User: The target is a DUF2249 domain-containing protein.

Target sequence: MSGVERSSVVAGVKGEPAEGGQRVLDIRGVSPAERHPRIFGTFTNLEFGESFVLVNDHDPKPLFYQLQAEYTGQFSWEYLEQGPKTWRVRIGKQGSAVDRTPLHTIP

Starting minibinder: SMSVKEVAEKLGMDHLMMLVEMMKKMKSEEEEREMVKNFLRDYAEEPLDVEDVYRAGREIIEELEAQ

Computed backbone of the complex, before any changes:
């Protein structure tokens, strides 16, 4: 994986710098009013097949349902760490809802 | 304790209805309360009591189901 090409894509993202080649957005301590714009800004700036890891201090399950309502079939969601103090979710941009039966299972 | 109207005023009716839809997808009261707690941490701009908001959400769900 070349880091140079991915570095140029990061210019539109206001999250944390890449960590181990993976884009990271840490919203711990970000006010509620700023969380949604940062998260959705990061998501909408992804290219198809790209992802970022959201780092939060609680289960971001409400965000999953918000993405499902606004981007049905256009995102992926994978828990990487499930608390109790730190929650990490990989959120990726993917295909159209037209070609999907299930998006993914929530635990 | 807060009424449904008071919760709607402080949280926003759009947010409250969004929370109601999320609560309907939960499998137990425990999961519903956890959703309320996480939702408030994500969307509330002022502190709100989890049980007051949970009760408001449940009242709306039960009223809709009675129709």
């Amino acid at each position: 994986m070349s880091g140079v090409e991915r570095s140029s894509v990061v210019a539109g993202v206001k999250g944390e710098p890449a960590e181990g080649g993976q884009r990271v957005l840490d919203i711990r301590g970000v006010s509620p009013a700023e969380r949604h714009p940062r998260i959705f800004g990061t998501f909408t700036n992804l290219e198809f097949g790209e992802s970022f890891v959201l780092v939060n201090d609680h289960d971001p399950k409400p965000l999953f349902y918000q993405l499902q309502a606004e981007y049905t079939g256009q995102f992926s969601w994978e828990y990487l760490e499930q608390g109790p103090k730190t929650w990490r979710v990989r959120i990726g941009k993917q295909g159209s809802a037209v070609d999907r039966t299930p998006l993914h299972t929530i635990p | 304790s807060m009424s449904v109207k008071e919760v709607a005023e402080k949280l926003g009716m759009d947010h409250l209805m969004m929370l109601v839809e999320m609560m309907k997808k939960m499998k137990s009261e425990e999961e519903e309360r956890e959703m309320v707690k996480n939702f408030l941490r994500d969307y509330a701009e002022e502190p709100l009591d989890v049980e007051d908001v949970y009760r408001a959400g449940r009242e709306i769900i039960e009223e809709l189901e009675a129709q």

Expert: All structures and binding effects discussed here are computed predictions, not measurements.

User: In the first round, imagine a binder that differs from the start only by F39L. Its F39 rests against the target's P62. How would affinity compare?

Expert: Predicted affinity is much lower, and the binder cannot be placed reliably on the target. Aromatic rings stack well against proline, and leucine probably cannot replace that flat face. The starting design remains the parent sequence, on which the next swap is made.

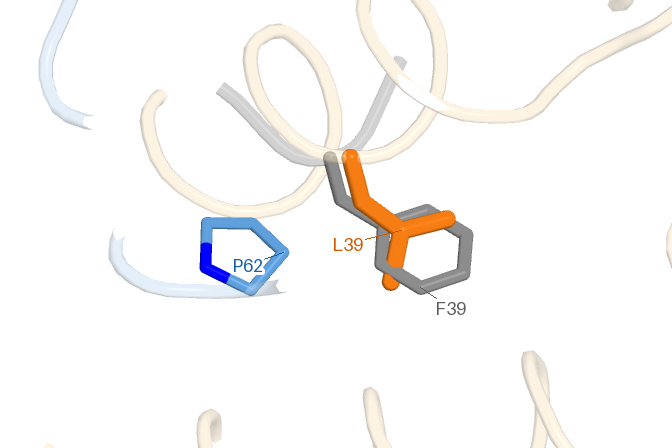
F39L is shown with the old side chain in gray, the new one in orange and the target's P62 in blue. Here and below, any dashes link polar atoms that lie close in one sampled model; a bond that most other predictions lack is treated as absent in the text.

User: The binder's N38, in helix 3, touches the target's H58, D59 and P62. Is N38W predicted to be the better binder?

Expert: No, it is predicted to be worse, so N38 stays. No dependable bound structure emerges, perhaps because tryptophan is too bulky to sit against this target loop.

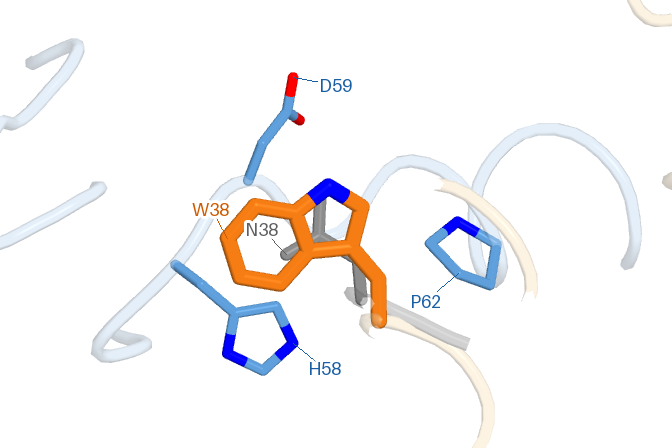
N38W is shown with the target's H58, D59 and P62.

User: Should I prioritize M35V? The binder's M35 lies against the target's K61, P62 and Y65.

Expert: No, predicted binding falls sharply, and the binder's placement becomes uncertain. Valine is short and branches next to the backbone, so it may both fall short of the target and weaken helix 3.

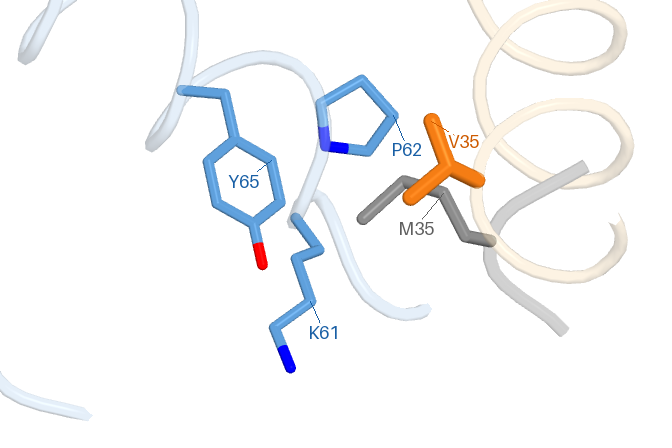
M35V appears beside the target's K61, P62 and Y65.

User: Suppose the only swap is N38S, shortening the side chain that meets the target's H58, D59 and P62. How would affinity compare?

Expert: It is predicted to be lower than for the parent sequence, with no trustworthy model of the complex. Serine is still polar but may not reach the surface that asparagine covers.

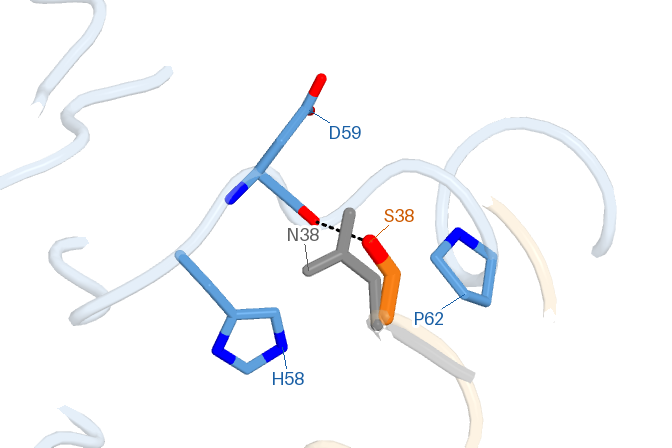
N38S is drawn with the target's H58, D59 and P62.

User: The binder's R41, in helix 3, forms a salt bridge with the target's D57 and leans on its H58. Is R41K predicted to bind better?

Expert: Yes, it is predicted to be better, and R41K enters the parent sequence. Lysine keeps the positive charge and the contact with the target's H58 but loses the salt bridge, so the contacts do not explain the gain.

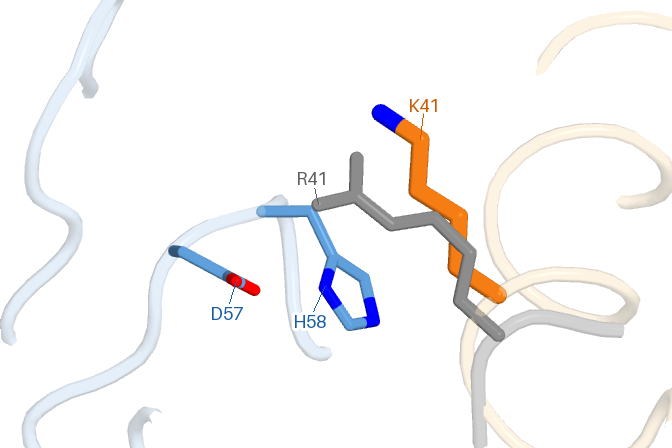
R41K is shown near the target's D57 and H58.

User: Is M22L worth prioritizing? In the new parent sequence, M22 in helix 2 touches the target's P62, Y65 and Q66.

Expert: No, computed binding falls. L22 still meets the target's P62 and Y65 but no longer Q66, which suggests that methionine's longer, more flexible chain covers this patch better.

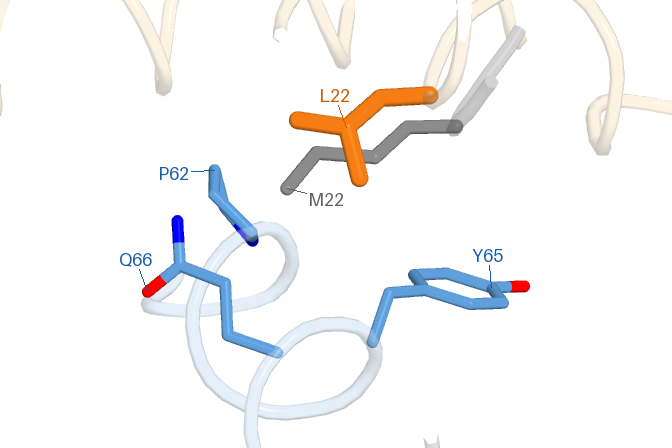
M22L appears with the target's P62, Y65 and Q66.

User: Picture the parent sequence with N38D, at the position touching the target's H58, D59 and P62. What happens to affinity?

Expert: It is predicted to drop. The new aspartate stays against the target's H58 and P62 but loses D59. Since its shape is close to asparagine's, repulsion between the two negative charges is a likely cause.

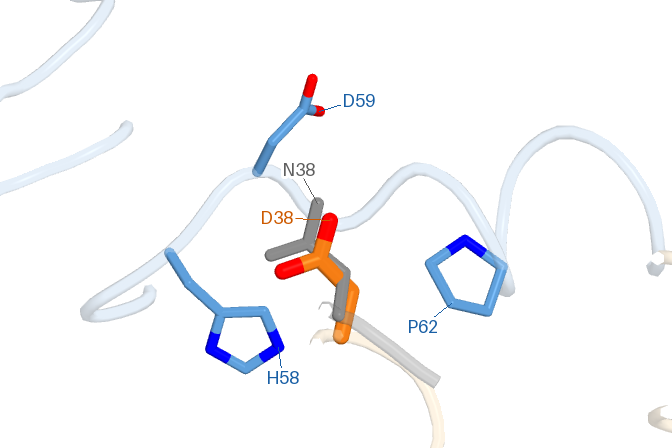
N38D is shown beside the target's H58, D59 and P62.

User: The binder's Y43, in helix 3, hydrogen-bonds to the target's Q66. Is Y43L predicted to improve binding?

Expert: No, it is predicted to be far worse, and how the chains meet becomes unclear. Leucine has neither the hydroxyl for that bond nor the aromatic ring, and either loss could matter.

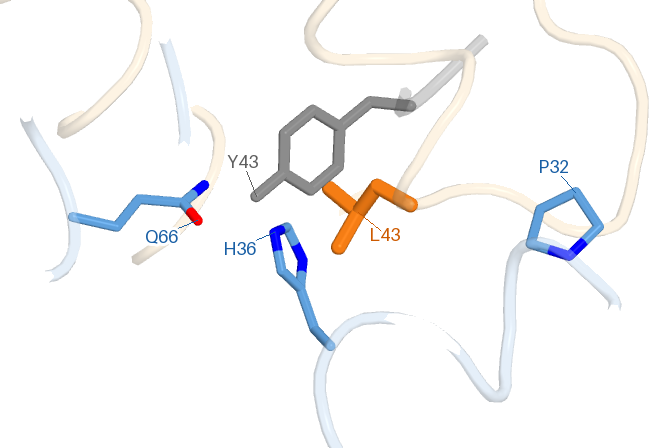
Y43L is drawn with the target's P32, H36 and Q66.

User: Should I prioritize K41D, reversing the charge of the binder residue that rests on the target's H58?

Expert: No, modelled binding weakens. The binder's D41 keeps that contact and makes a backbone hydrogen bond to the target's R35, while the binder's Y43 gains contact with the target's H36. Placing a negative charge near the target's D57 may outweigh those additions.

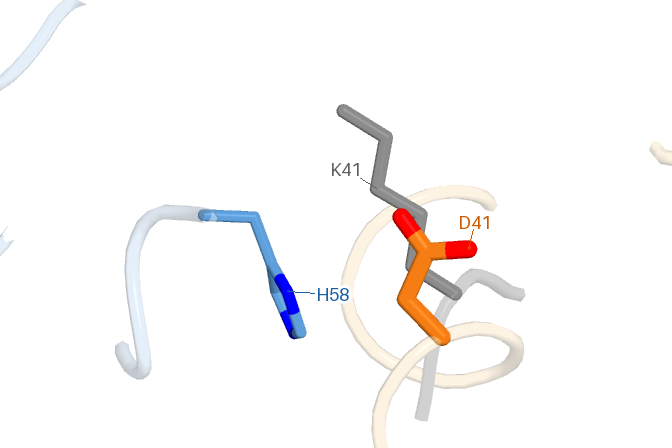
K41D is shown with the target's H58.

User: For this round, imagine M35F alone, where methionine meets the target's K61, P62 and Y65. How would affinity compare?

Expert: Expected affinity is far lower, and no bound arrangement is convincing. The rigid ring may crowd the site. Taken with valine, this suggests that being hydrophobic is not enough here and that shape matters.

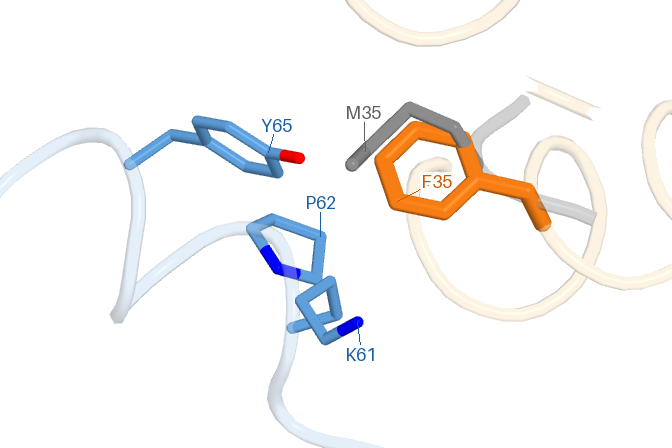
M35F appears beside the target's K61, P62 and Y65.

User: N38M puts a hydrophobic chain where asparagine touches the target's H58, D59 and P62. Is it predicted to be better?

Expert: No, it is predicted to be much worse. M38 touches the target's D59, K61 and P62, leaving H58, and the binder's Y43 picks up the target's H36. The longer chain seems a poor substitute for a compact amide beside this polar loop.

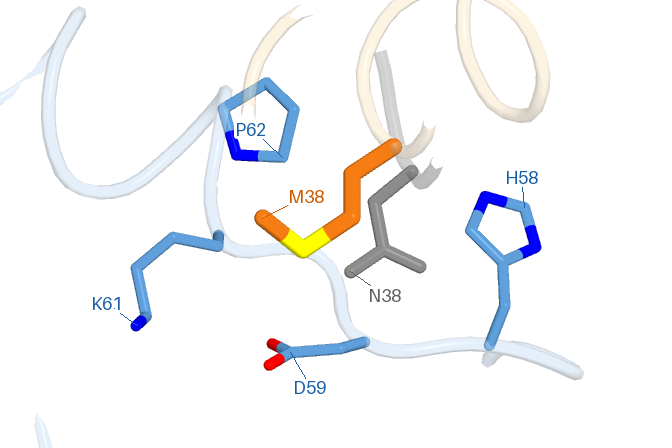
N38M is shown with the target's H58, D59, K61 and P62.

User: The binder's M26, in the loop between helices 2 and 3, lies against the target's Y65. Should M26E be a priority?

Expert: Yes, predicted binding rises, and M26E joins R41K in the parent sequence. E26 forms a salt bridge with the target's K61 and a hydrogen bond to its Y65. The carboxylate probably helps by pairing with polar groups that methionine leaves unused.

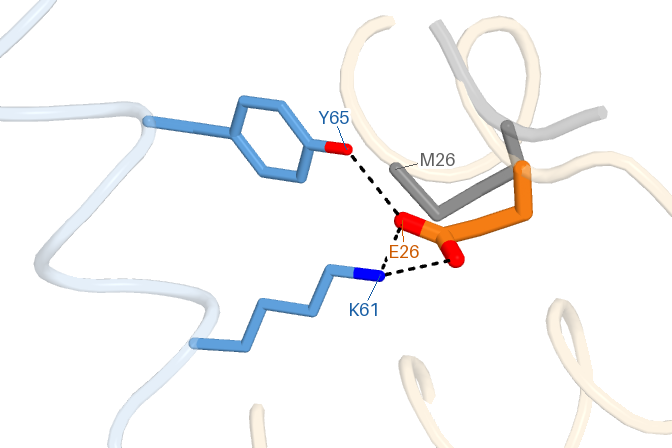
M26E is drawn with the target's K61 and Y65.

User: Imagine this parent sequence with N38F, replacing the amide against the target's H58, D59 and P62 with a ring. How would affinity compare?

Expert: It is predicted to be much lower. F38 touches the same target residues, so the contacts alone do not account for the drop. A nonpolar ring may cover polar groups without offering them hydrogen bonds.

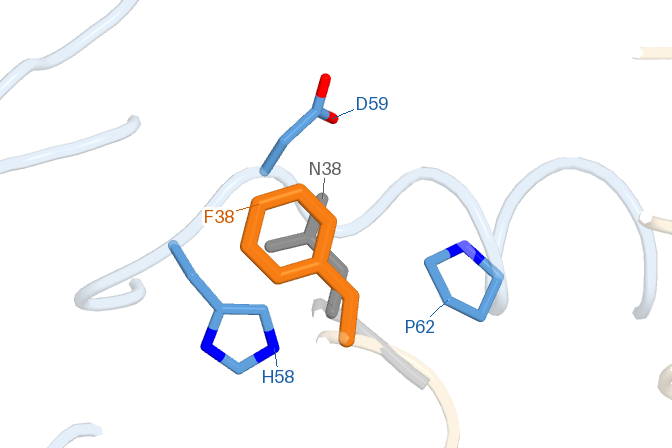
N38F appears with the target's H58, D59 and P62.

User: Is F39A, which removes the binder's ring from the target's P62, predicted to bind better?

Expert: No, it is predicted to be far worse, with no well-defined docking. Alanine probably leaves a gap over the proline and may also loosen the binder's own core.

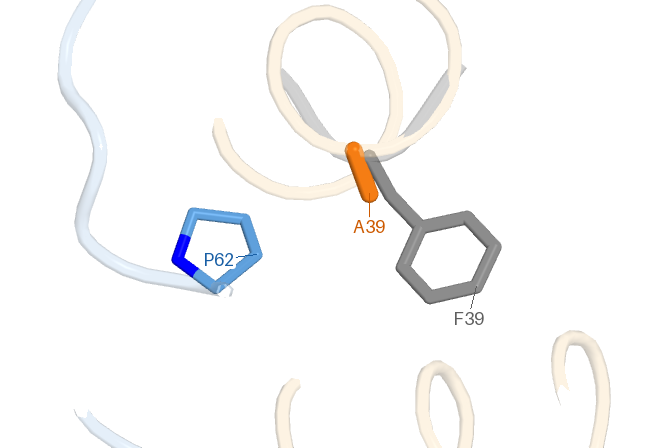
F39A is shown beside the target's P62.

User: The binder's K41 now touches the target's H58 and makes a backbone hydrogen bond to its R35. Should I prioritize the reverse swap, K41R?

Expert: No, predicted binding falls, so K41 stays. Arginine regains the salt bridge to the target's D57 and keeps H58, but lacks the backbone bond. Lysine is thus favored with or without M26E, a reminder that an extra salt bridge need not improve a design.

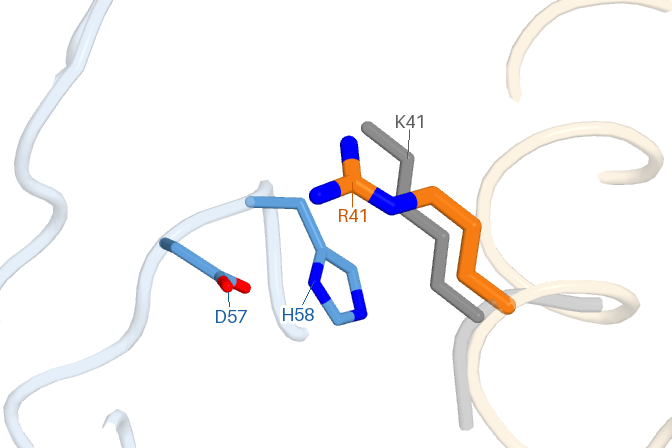
K41R is drawn near the target's D57 and H58.

User: Consider K25F alone, in helix 2, where lysine lies along the target's Y65. How would affinity compare?

Expert: Computed affinity is lower than for the parent sequence. F25 still touches the target's Y65, so the contacts give no clear reason. A flexible chain with a charged tip may suit this spot better than a ring.

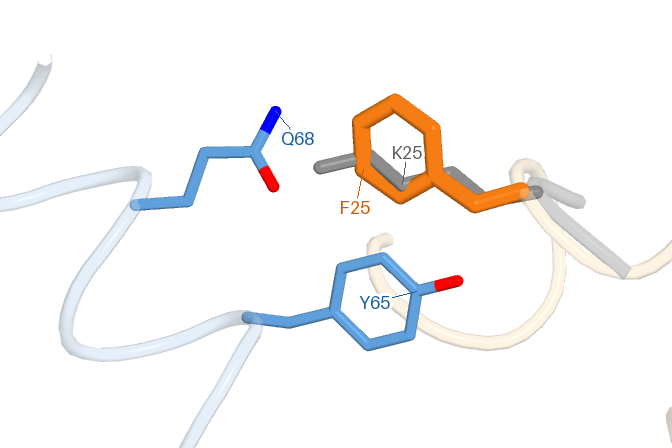
K25F is shown with the target's Y65 and Q68.

User: The binder's D42, in helix 3, forms a salt bridge with the target's R35, and both touches and hydrogen-bonds to its H58. Is D42W predicted to be better?

Expert: No, it is predicted to be much worse, and the binder finds no reliable position. Tryptophan removes the carboxylate behind those polar interactions and adds considerable bulk, and both probably hurt.

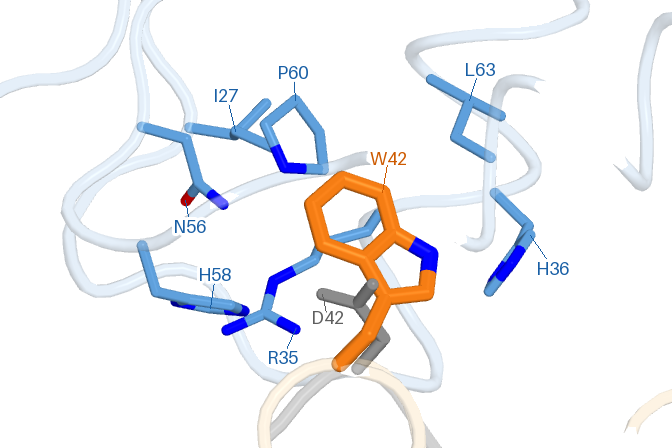
D42W appears among the target's I27, R35, H36, N56, H58, P60 and L63.

User: Should I prioritize M35L? The methionine still contacts the target's K61, P62 and Y65.

Expert: Yes, predicted binding rises, and M35L joins R41K and M26E in the parent sequence. L35 keeps the target's P62 and Y65 and gives up K61, while the binder's E26 now also nestles against Y65. Leucine favors helices, reaches farther than valine and is smaller than phenylalanine, so it plausibly fits the space with less flexibility than methionine.

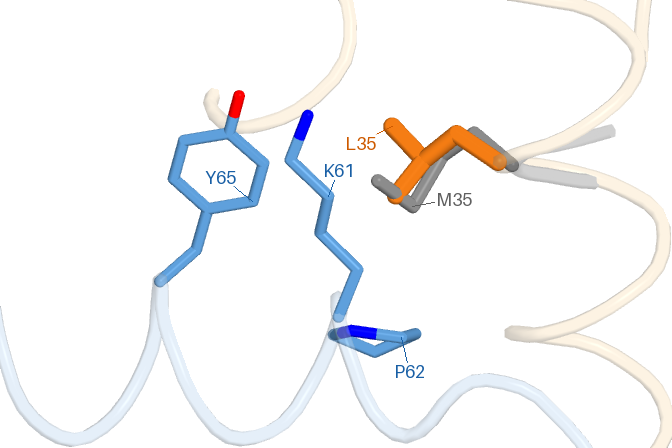
M35L is shown beside the target's K61, P62 and Y65.

User: Imagine adding only F39I, at the binder position that sits on the target's P62. How would affinity compare?

Expert: It is predicted to be far lower, and the complex cannot be modelled with any certainty. Isoleucine, like leucine and alanine, fails to replace phenylalanine, which points to a need for the ring's size or flatness.

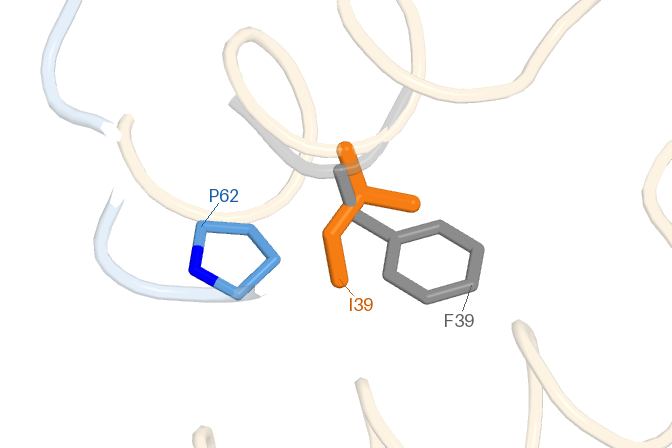
F39I is drawn with the target's P62.

User: Which design is best overall?

Expert: The one carrying M26E, M35L and R41K. It is predicted to bind far better than the start, and its interface is modelled with confidence.

Final sequence: SMSVKEVAEKLGMDHLMMLVEMMKKEKSEEEERELVKNFLKDYAEEPLDVEDVYRAGREIIEELEAQ

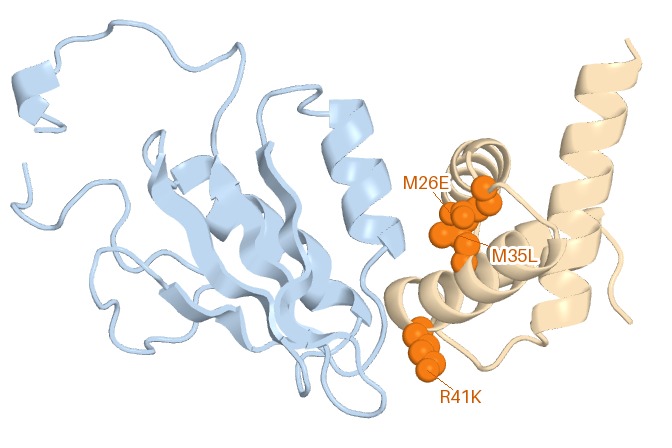
The final complex shows the target in pale blue and the binder in pale orange, with the side chains changed by M26E, M35L and R41K as orange spheres.

User: What does this target want from a binder?

Expert: The predictions favor closely fitted hydrophobic side chains over the target's P62 and Y65. On the binder, that means phenylalanine at 39, leucine at 35 and methionine at 22. They disfavor smaller aliphatic residues at 39, valine or phenylalanine at 35, and leucine at 22.

Around that patch, they favor polar partners. The binder's E26 pairs with the target's K61 and Y65, its D42 with the target's R35 and H58, and its Y43 with the target's Q66. In the final model, the binder's K25 lies on the target's Y65 and hydrogen-bonds to Q68. Hydrophobic replacements at binder positions 25, 42 and 43 all lower predicted binding, though each rests on a single swap. The binder's M18 also touches the target's Q66 but is untested.

Beside the target's loop from D57 to D59, the predictions favor asparagine at binder position 38 over every smaller, larger or acidic replacement tried. At binder position 41 they favor lysine over aspartate, and even over arginine with its salt bridge.